Researcher: The minibinder covers a surface of a DUF985 domain-containing protein from Fodinibius, where prolines and aromatic rings lie beside acidic side chains.

The target sequence is MDDVEQIIDRLDLSPHPEGGYYRETYKSEQQVKLLDGMERSAGTGIYFLLTEGVLSDWHRVQWDELWHFYASDTLILEVVDRDGELKKLKLGNDFTDDVEFQRLVPGYCCQRAYTTGSYSLVGCTVSPGFEFEDFEMISSEDLAREYPGIAAKILSNPI

The starting binder is MITRRLTIIINGKELVVEALSDEEMRKKTFVESLKFMKELGLTPDLIDEFIPPVVRHMYDVLKAGKLGKHFHEVESEGYTLELEAELVEQ

The two are predicted to dock like this:
């Protein structure tokens, strides 16, 4: 059993709709009321594992999502920022270059991610707490239509 | 050529999802299931409970790669989620 299979088994991870594997480790029992009257948990957290050859496909979450690097290979997190520019953010434990332990994806910004090696183990926290109704997968084609100035980058398969 | 088919039944209402590749099937399974559950008026909490088994069941079937029908069932809050995944060689 290789390291990836051991991690999946030990952490009791399940496949995620976007790609990769996850498990919710935390959902706050405190509730918050949003401006439109909607109620949400104050926050959620997951383990998230990306393996070689697997893409966390283009998706967005209505709320802010903070990525936390835990182990193994550097992860690339691509984000379409609020100006419509594609940013490539590195998460890892390599203190050379522009690599960080944490990266923020602001609410509604589209994102995708992939490992640069065998696997990357991270955490993701969402505030207010994540629910699937807040989550949207977006095809590369639809996203490219939304951002024609970066369409070629959006359509390119990074792995 | 293998057709991937998933039939999802929630309290007698049915959705059928089909695809010709694993990647297409994975994406369609999630997108169509979420739309279906919202149209049925399931609460956000119940959707959060029912989506993972749908994704997991289809993932397991695709990974095993065995032709034929594969069943799974989950009950919660007076609702029954029935899943029939099928791999069919044409």
């Amino acid at each position: 059993m290789d390291d990836v299979e051991q991690i999946i088994d030990r952490l009791d991870l399940s496949p995620h709709p976007e790609g990769g594997y996850y498990r919710e480790t935390y959902k706050s029992e405190q509730q918050v009321k949003l401006l439109d009257g909607m109620e949400r948990s104050a926050g959620t957290g997951i383990y998230f594992l990306l393996t070689e050859g697997v893409l966390s496909d283009w998706h967005r979450v209505q709320w802010d999502e903070l990525w936390h690097f835990y182990a193994s290979d550097t992860l690339i997190l691509e984000v379409v920022d609020r100006d419509g520019e594609l940013k490539k953010l590195k998460l890892g434990n390599d203190f050379t270059d522009d690599v960080e332990f944490q990266r923020l994806v602001p609410g509604y910004c589209c994102q995708r991610a992939y490992t640069t090696g065998s696997y990357s183990l991270v955490g993701c926290t969402v505030s207010p707490g994540f629910e699937f109704e807040d989550f949207e997968m977006i095809s590369s084609e639809d996203l490219a239509r939304e951002y024609p100035g970066i369409a070629a980058k959006i359509l390119s398969n990074p792995i | 050529m293998i057709t991937r088919r998933l039939t999802i039944i929630i309290n007698g209402k049915e959705l059928v999802v089909e695809a010709l590749s694993d990647e297409e099937m994975r994406k369609k399974t999630f997108v169509e299931s979420l739309k279906f559950m919202k149209e049925l008026g399931l609460t956000p909490d119940l959707i959060d409970e029912f989506i993972p088994p749908v994704v997991r069941h289809m993932y397991d079937v695709l990974k095993a790669g065995k032709l034929g029908k594969h069943f799974h069932e989950v009950e919660s809050e007076g609702y029954t989620l029935e899943l029939e995944a099928e791999l069919v060689e044409q």

Modeller: Two binder helices cover that surface. Every structure and binding outcome here is computed from a prediction of the interface, not measured.

Researcher: In the binder's second helix, Tyr59 touches target Pro15 and Tyr21, hydrogen-bonding to the latter. Does Y59W strengthen or weaken the predicted complex?

Modeller: Neither, so tyrosine stays. Tryptophan keeps both partners without the hydrogen bond, while binder Arg26 gains one to the backbone of target Glu18, perhaps compensating.

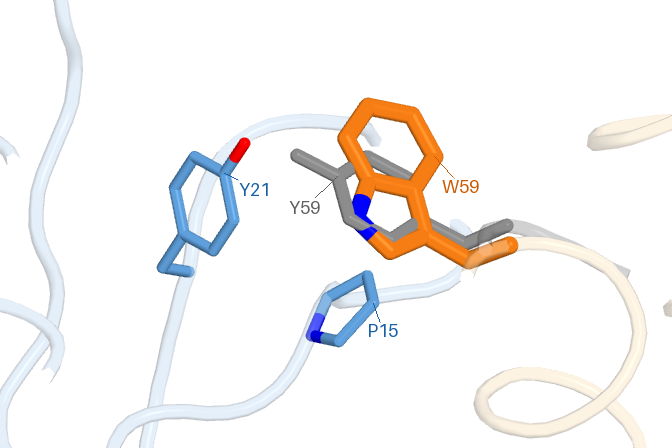
Y59W beside target Pro15 and Tyr21, with the old side chain gray, the new one orange and target residues blue. Only one of the repeated predictions is pictured each time, with dashes for its possible hydrogen bonds; some don't hold up in repeat predictions, and the text doesn't count them.

Researcher: Binder Phe30, in the first helix, nestles among target Pro17, Phe132, Phe135 and Met137. Is F30W expected to gain affinity?

Modeller: No, predicted affinity falls sharply. The mutant cannot be placed reliably on the target; the larger ring may not fit.

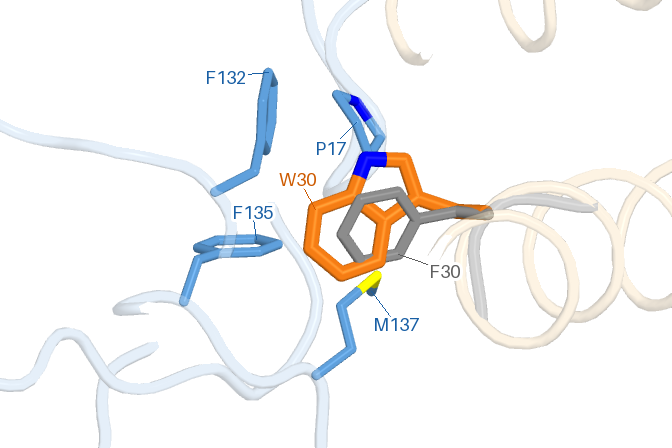
F30W overlaid on the earlier pose, with target Pro17, Phe132, Phe135 and Met137.

Researcher: On the same helix, Lys27 forms a salt bridge with target Asp57. With K27R as the only difference, would binding stay the same?

Modeller: No, predicted binding increases greatly, making this the best design so far. Arg27 lies against target Met137 and Ser139 instead, where its broad guanidinium group may fit better. Binder Asp48 and Arg56 add packing against target Phe132 and Ser14, respectively.

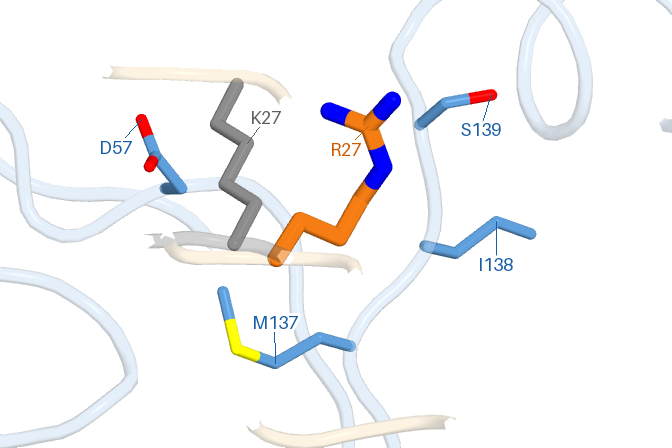
K27R with target Asp57, Met137, Ile138 and Ser139.

Researcher: Val54, in the binder's second helix, has no lasting target contact. Does V54M raise, lower or preserve binding?

Modeller: It raises predicted binding and is carried forward with K27R. Met54 has no lasting contact either, but binder Arg26 now reaches target Pro17 and Gly19, and binder Arg27 reaches target Ile138. The effect is probably indirect.

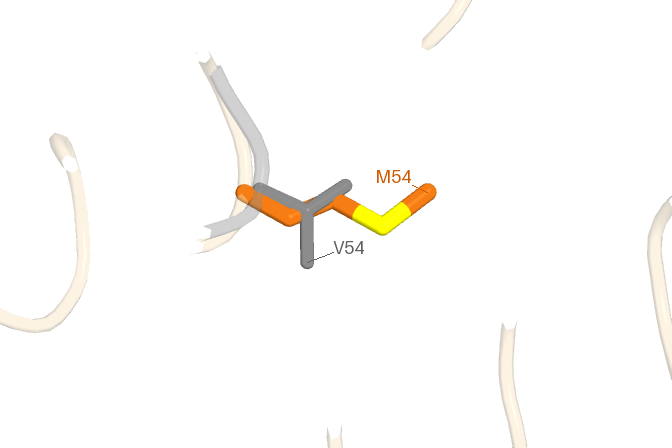
V54M, with no target residue close enough to show.

Researcher: Binder Glu23, in the first helix, sits against the similarly charged target Asp57, while Arg27 touches target Met137, Ile138 and Ser139. Would E23D with R27A bind any differently?

Modeller: Yes, far more weakly in the prediction. Asp23 has no stable partner, and Ala27 retains only Met137. Lost packing could explain it, though neither substitution is isolated.

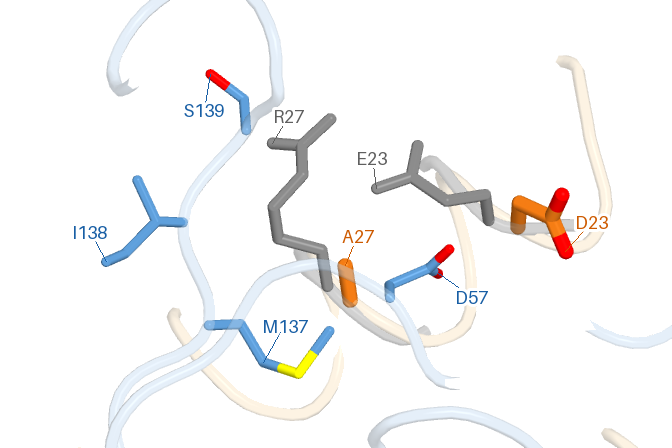
E23D and R27A with target Asp57, Met137, Ile138 and Ser139.

Researcher: Binder Ile51, in the second helix, leans on target Phe132. Does I51T, together with R27Y at that same arginine, strengthen or weaken the complex?

Modeller: The pair greatly weakens the modelled complex. Thr51 still meets Phe132, but Tyr27 keeps only target Met137, and binder Leu34 leaves target Glu133. Both the missing arginine and threonine's polarity may contribute.

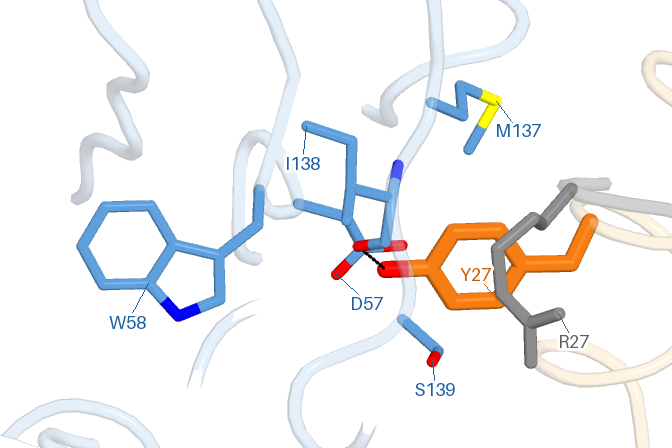
R27Y with target Asp57, Trp58, Met137, Ile138 and Ser139.

Researcher: Binder Phe30 occupies its hydrophobic patch, while Lys38, further along the helix, grazes target Glu133. Does F30D with K38Y improve affinity?

Modeller: No, predicted affinity drops steeply, and no dependable binding arrangement emerges. Burying a charge in that patch is probably costly, though K38Y may share the blame.

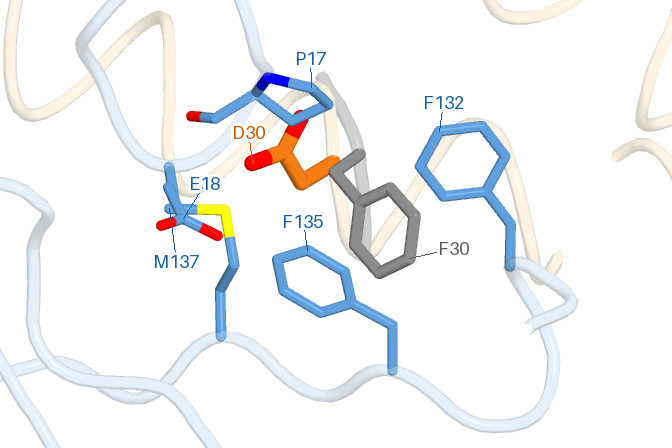
F30D overlaid on the earlier pose, with target Pro17, Phe132, Phe135 and Met137.

Researcher: Val55, in the binder's second helix, rests on target Pro15 and Pro17. With V55Y alone, would binding remain the same?

Modeller: No, it is predicted to decrease. Tyrosine keeps both prolines, and target Glu133 gains a salt bridge to binder Lys38 but loses binder Leu34 and Pro44. The added bulk may shift the binder.

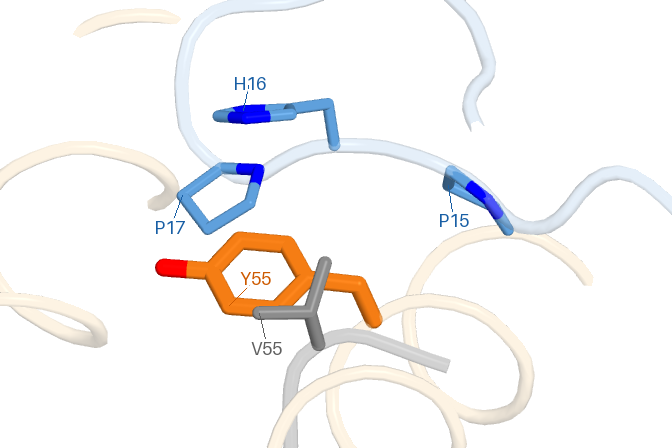
V55Y with target Pro15, His16 and Pro17.

Researcher: On that helix, Asp48 touches target Glu131 and Phe132 and hydrogen-bonds to the latter's backbone. Does D48N with V55Y raise, lower or preserve binding?

Modeller: It lowers predicted binding, as V55Y does alone. Tyr55 keeps the prolines, while Asn48 touches only Phe132, without the hydrogen bond. Removing the charge near Glu131 apparently cannot rescue the tyrosine.

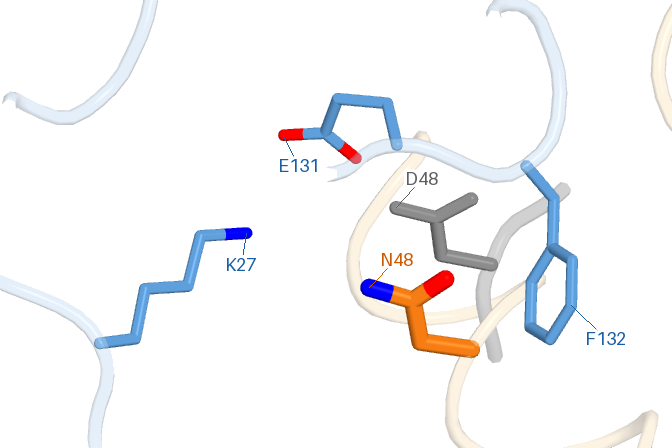
D48N with target Lys27, Glu131 and Phe132.

Researcher: Would D48E, which lengthens that backbone-bonding aspartate, bind differently from the best design so far?

Modeller: Yes, it is expected to bind more weakly. Glu48 keeps the bond and packing with target Phe132 but leaves Glu131, and binder Leu34 loses target Glu133. The extra length may disturb the spacing.

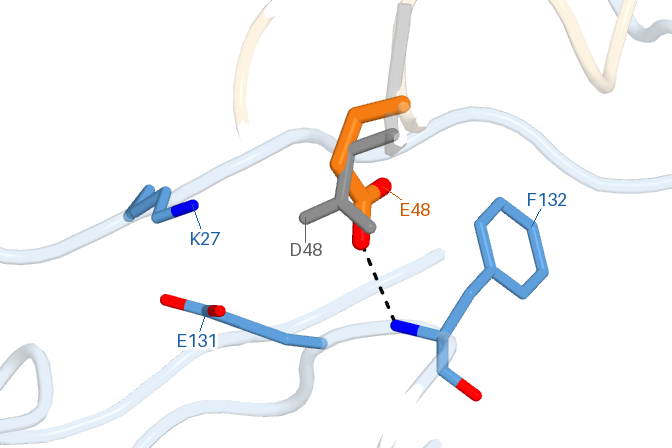
D48E with target Lys27, Glu131 and Phe132.

Researcher: Returning to binder Val55 on the two target prolines, does V55F strengthen or weaken the complex?

Modeller: It weakens the predicted complex. Phe55 holds only target Pro17, and binder Leu34 and Pro52 lose their contacts. A ring seems too bulky here.

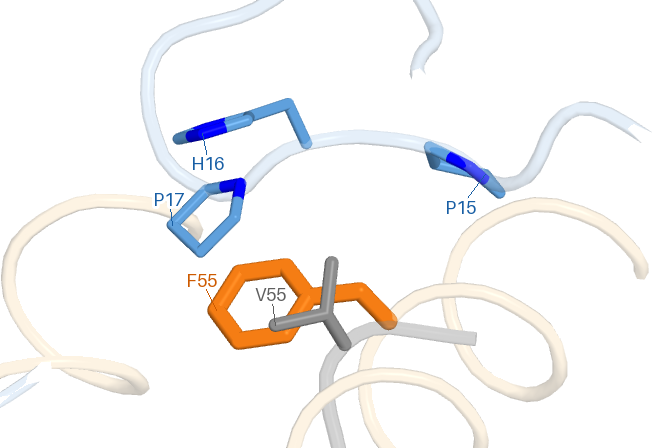
V55F with target Pro15, His16 and Pro17.

Researcher: V55L replaces that valine, and E23N neutralizes the binder glutamate beside target Asp57. Do they gain affinity together?

Modeller: No, computed affinity declines. Leu55 keeps both prolines, but Asn23 has no lasting contact. Binder Arg27 trades target Ile138 and Ser139 for a salt bridge with Asp57, possibly a poor exchange. Either substitution could be responsible.

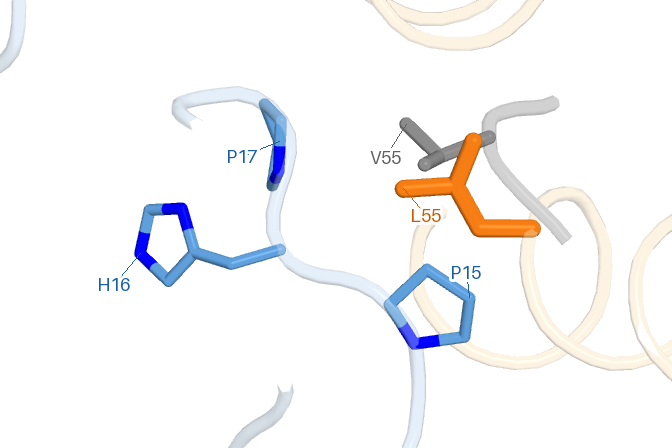
V55L with target Pro15, His16 and Pro17.

Researcher: In the second helix, binder Pro52 touches target Phe132, and binder Tyr59 meets target Pro15 and Tyr21. Would binding stay the same with P52N and Y59E?

Modeller: No, predicted binding decreases greatly. Asn52 swaps Phe132 for a hydrogen bond to target Tyr22, Glu59 retains only Pro15, and binder Arg26 loses its packing and salt bridge. Lost contact with either target ring may matter.

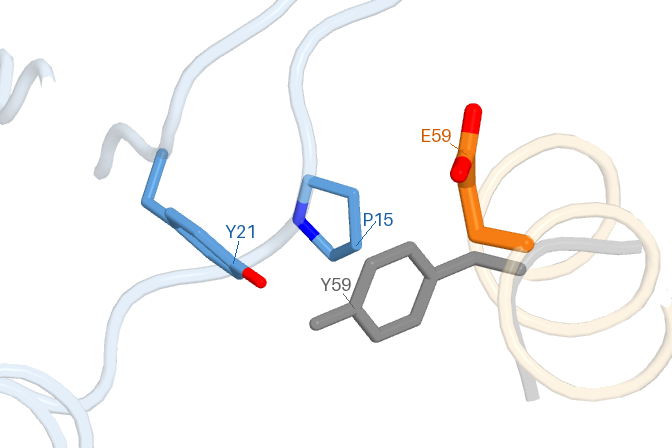
Y59E with target Pro15 and Tyr21.

Researcher: Does I51V, trimming the binder isoleucine against target Phe132, raise, lower or preserve binding?

Modeller: It preserves predicted binding, and Ile51 stays. Valine still reaches Phe132, so the extra carbon seems dispensable.

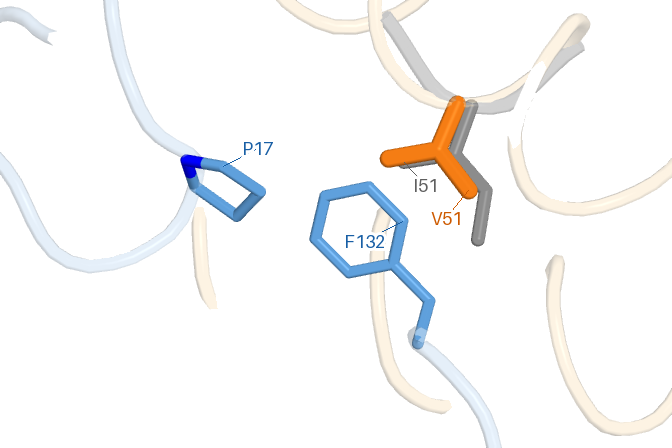
I51V with target Pro17 and Phe132.

Researcher: Binder Asp48 bonds to the target backbone, and Val55 covers the target prolines. Would D48E with V55I bind any differently?

Modeller: Yes, far more weakly, as modelled. Ile55 keeps the prolines, but Glu48 abandons target Phe132 for a salt bridge with target Lys27, near target Glu24's like charge. The loss exceeds that of D48E alone, suggesting isoleucine adds a cost in this pairing.

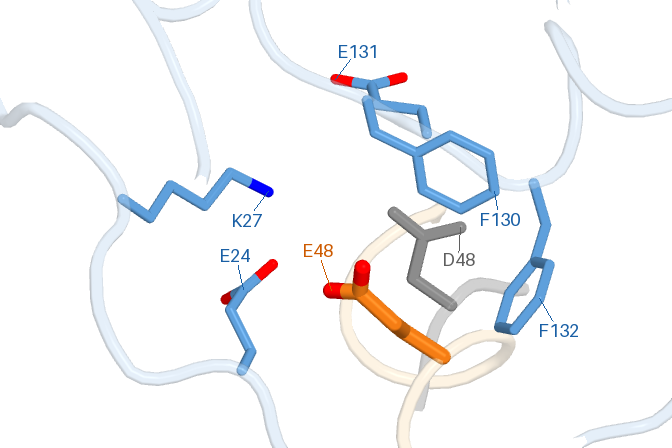
D48E with target Glu24, Lys27, Glu131 and Phe132.

Researcher: Binder Val31, in the first helix, just brushes target Met137, while Tyr59 sits on target Pro15 and Tyr21. Does V31T with Y59H strengthen or weaken the complex?

Modeller: It strengthens the predicted complex, so both are kept. Thr31 still only brushes Met137, His59 retains tyrosine's packing and hydrogen bond, and binder Pro44 eases off target Glu133. These contacts do not explain the gain, and neither substitution can be credited alone.

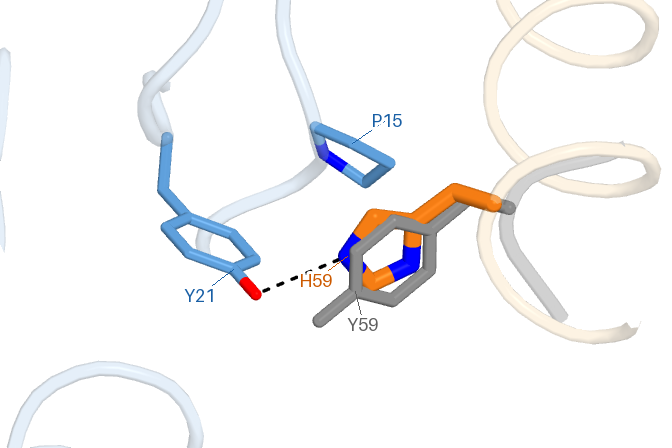
Y59H with target Pro15 and Tyr21.

Researcher: Pro44, in the binder's second helix, now only skims target Glu131 and Glu133. Is P44K a gain-of-affinity substitution?

Modeller: No, predicted affinity is essentially unchanged, so proline stays. Lys44 forms a salt bridge with Glu131 but approaches target Arg40, and binder Asp48 loses its packing against Glu131. These effects may cancel.

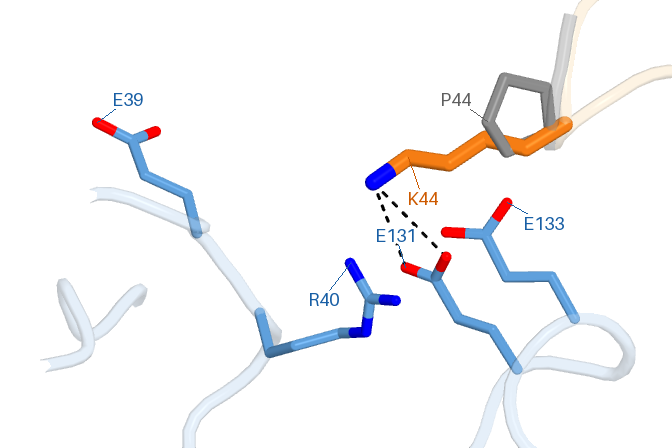
P44K with target Glu39, Arg40, Glu131 and Glu133.

Researcher: Which design is best overall?

Modeller: The one carrying K27R, V31T, V54M and Y59H, with a confidently modelled interface and far better predicted binding than the start.

Its sequence is MITRRLTIIINGKELVVEALSDEEMRRKTFTESLKFMKELGLTPDLIDEFIPPMVRHMHDVLKAGKLGKHFHEVESEGYTLELEAELVEQ

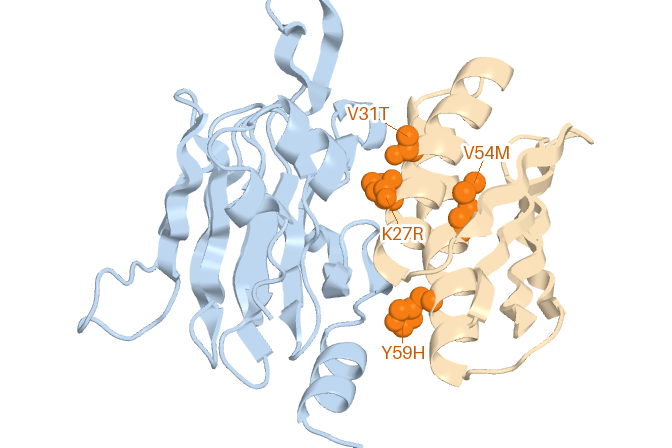
The final complex, with the target pale blue, the binder pale orange and side chains differing from the start as orange spheres.

Researcher: What does this target want from a binder?

Modeller: On the binder's first helix, the predictions favor Phe30 in the hydrophobic patch around target Phe132, and Arg27 along target Met137 to Ser139. On the second, they favor short Asp48 bonding to the target backbone, isoleucine or valine at 51, and compact Val55 on the target prolines. Position 59 suits a ring against target Tyr21, with histidine faring best when paired with Thr31. Binder Met54 helps without steady contact.

They disfavor a larger ring at 30, aromatic bulk at 55 and a longer acid at 48. Acids at 30 or 59, and alanine or tyrosine at 27, also look risky, though they appear only in double mutants. A new salt bridge does not by itself promise better predicted binding.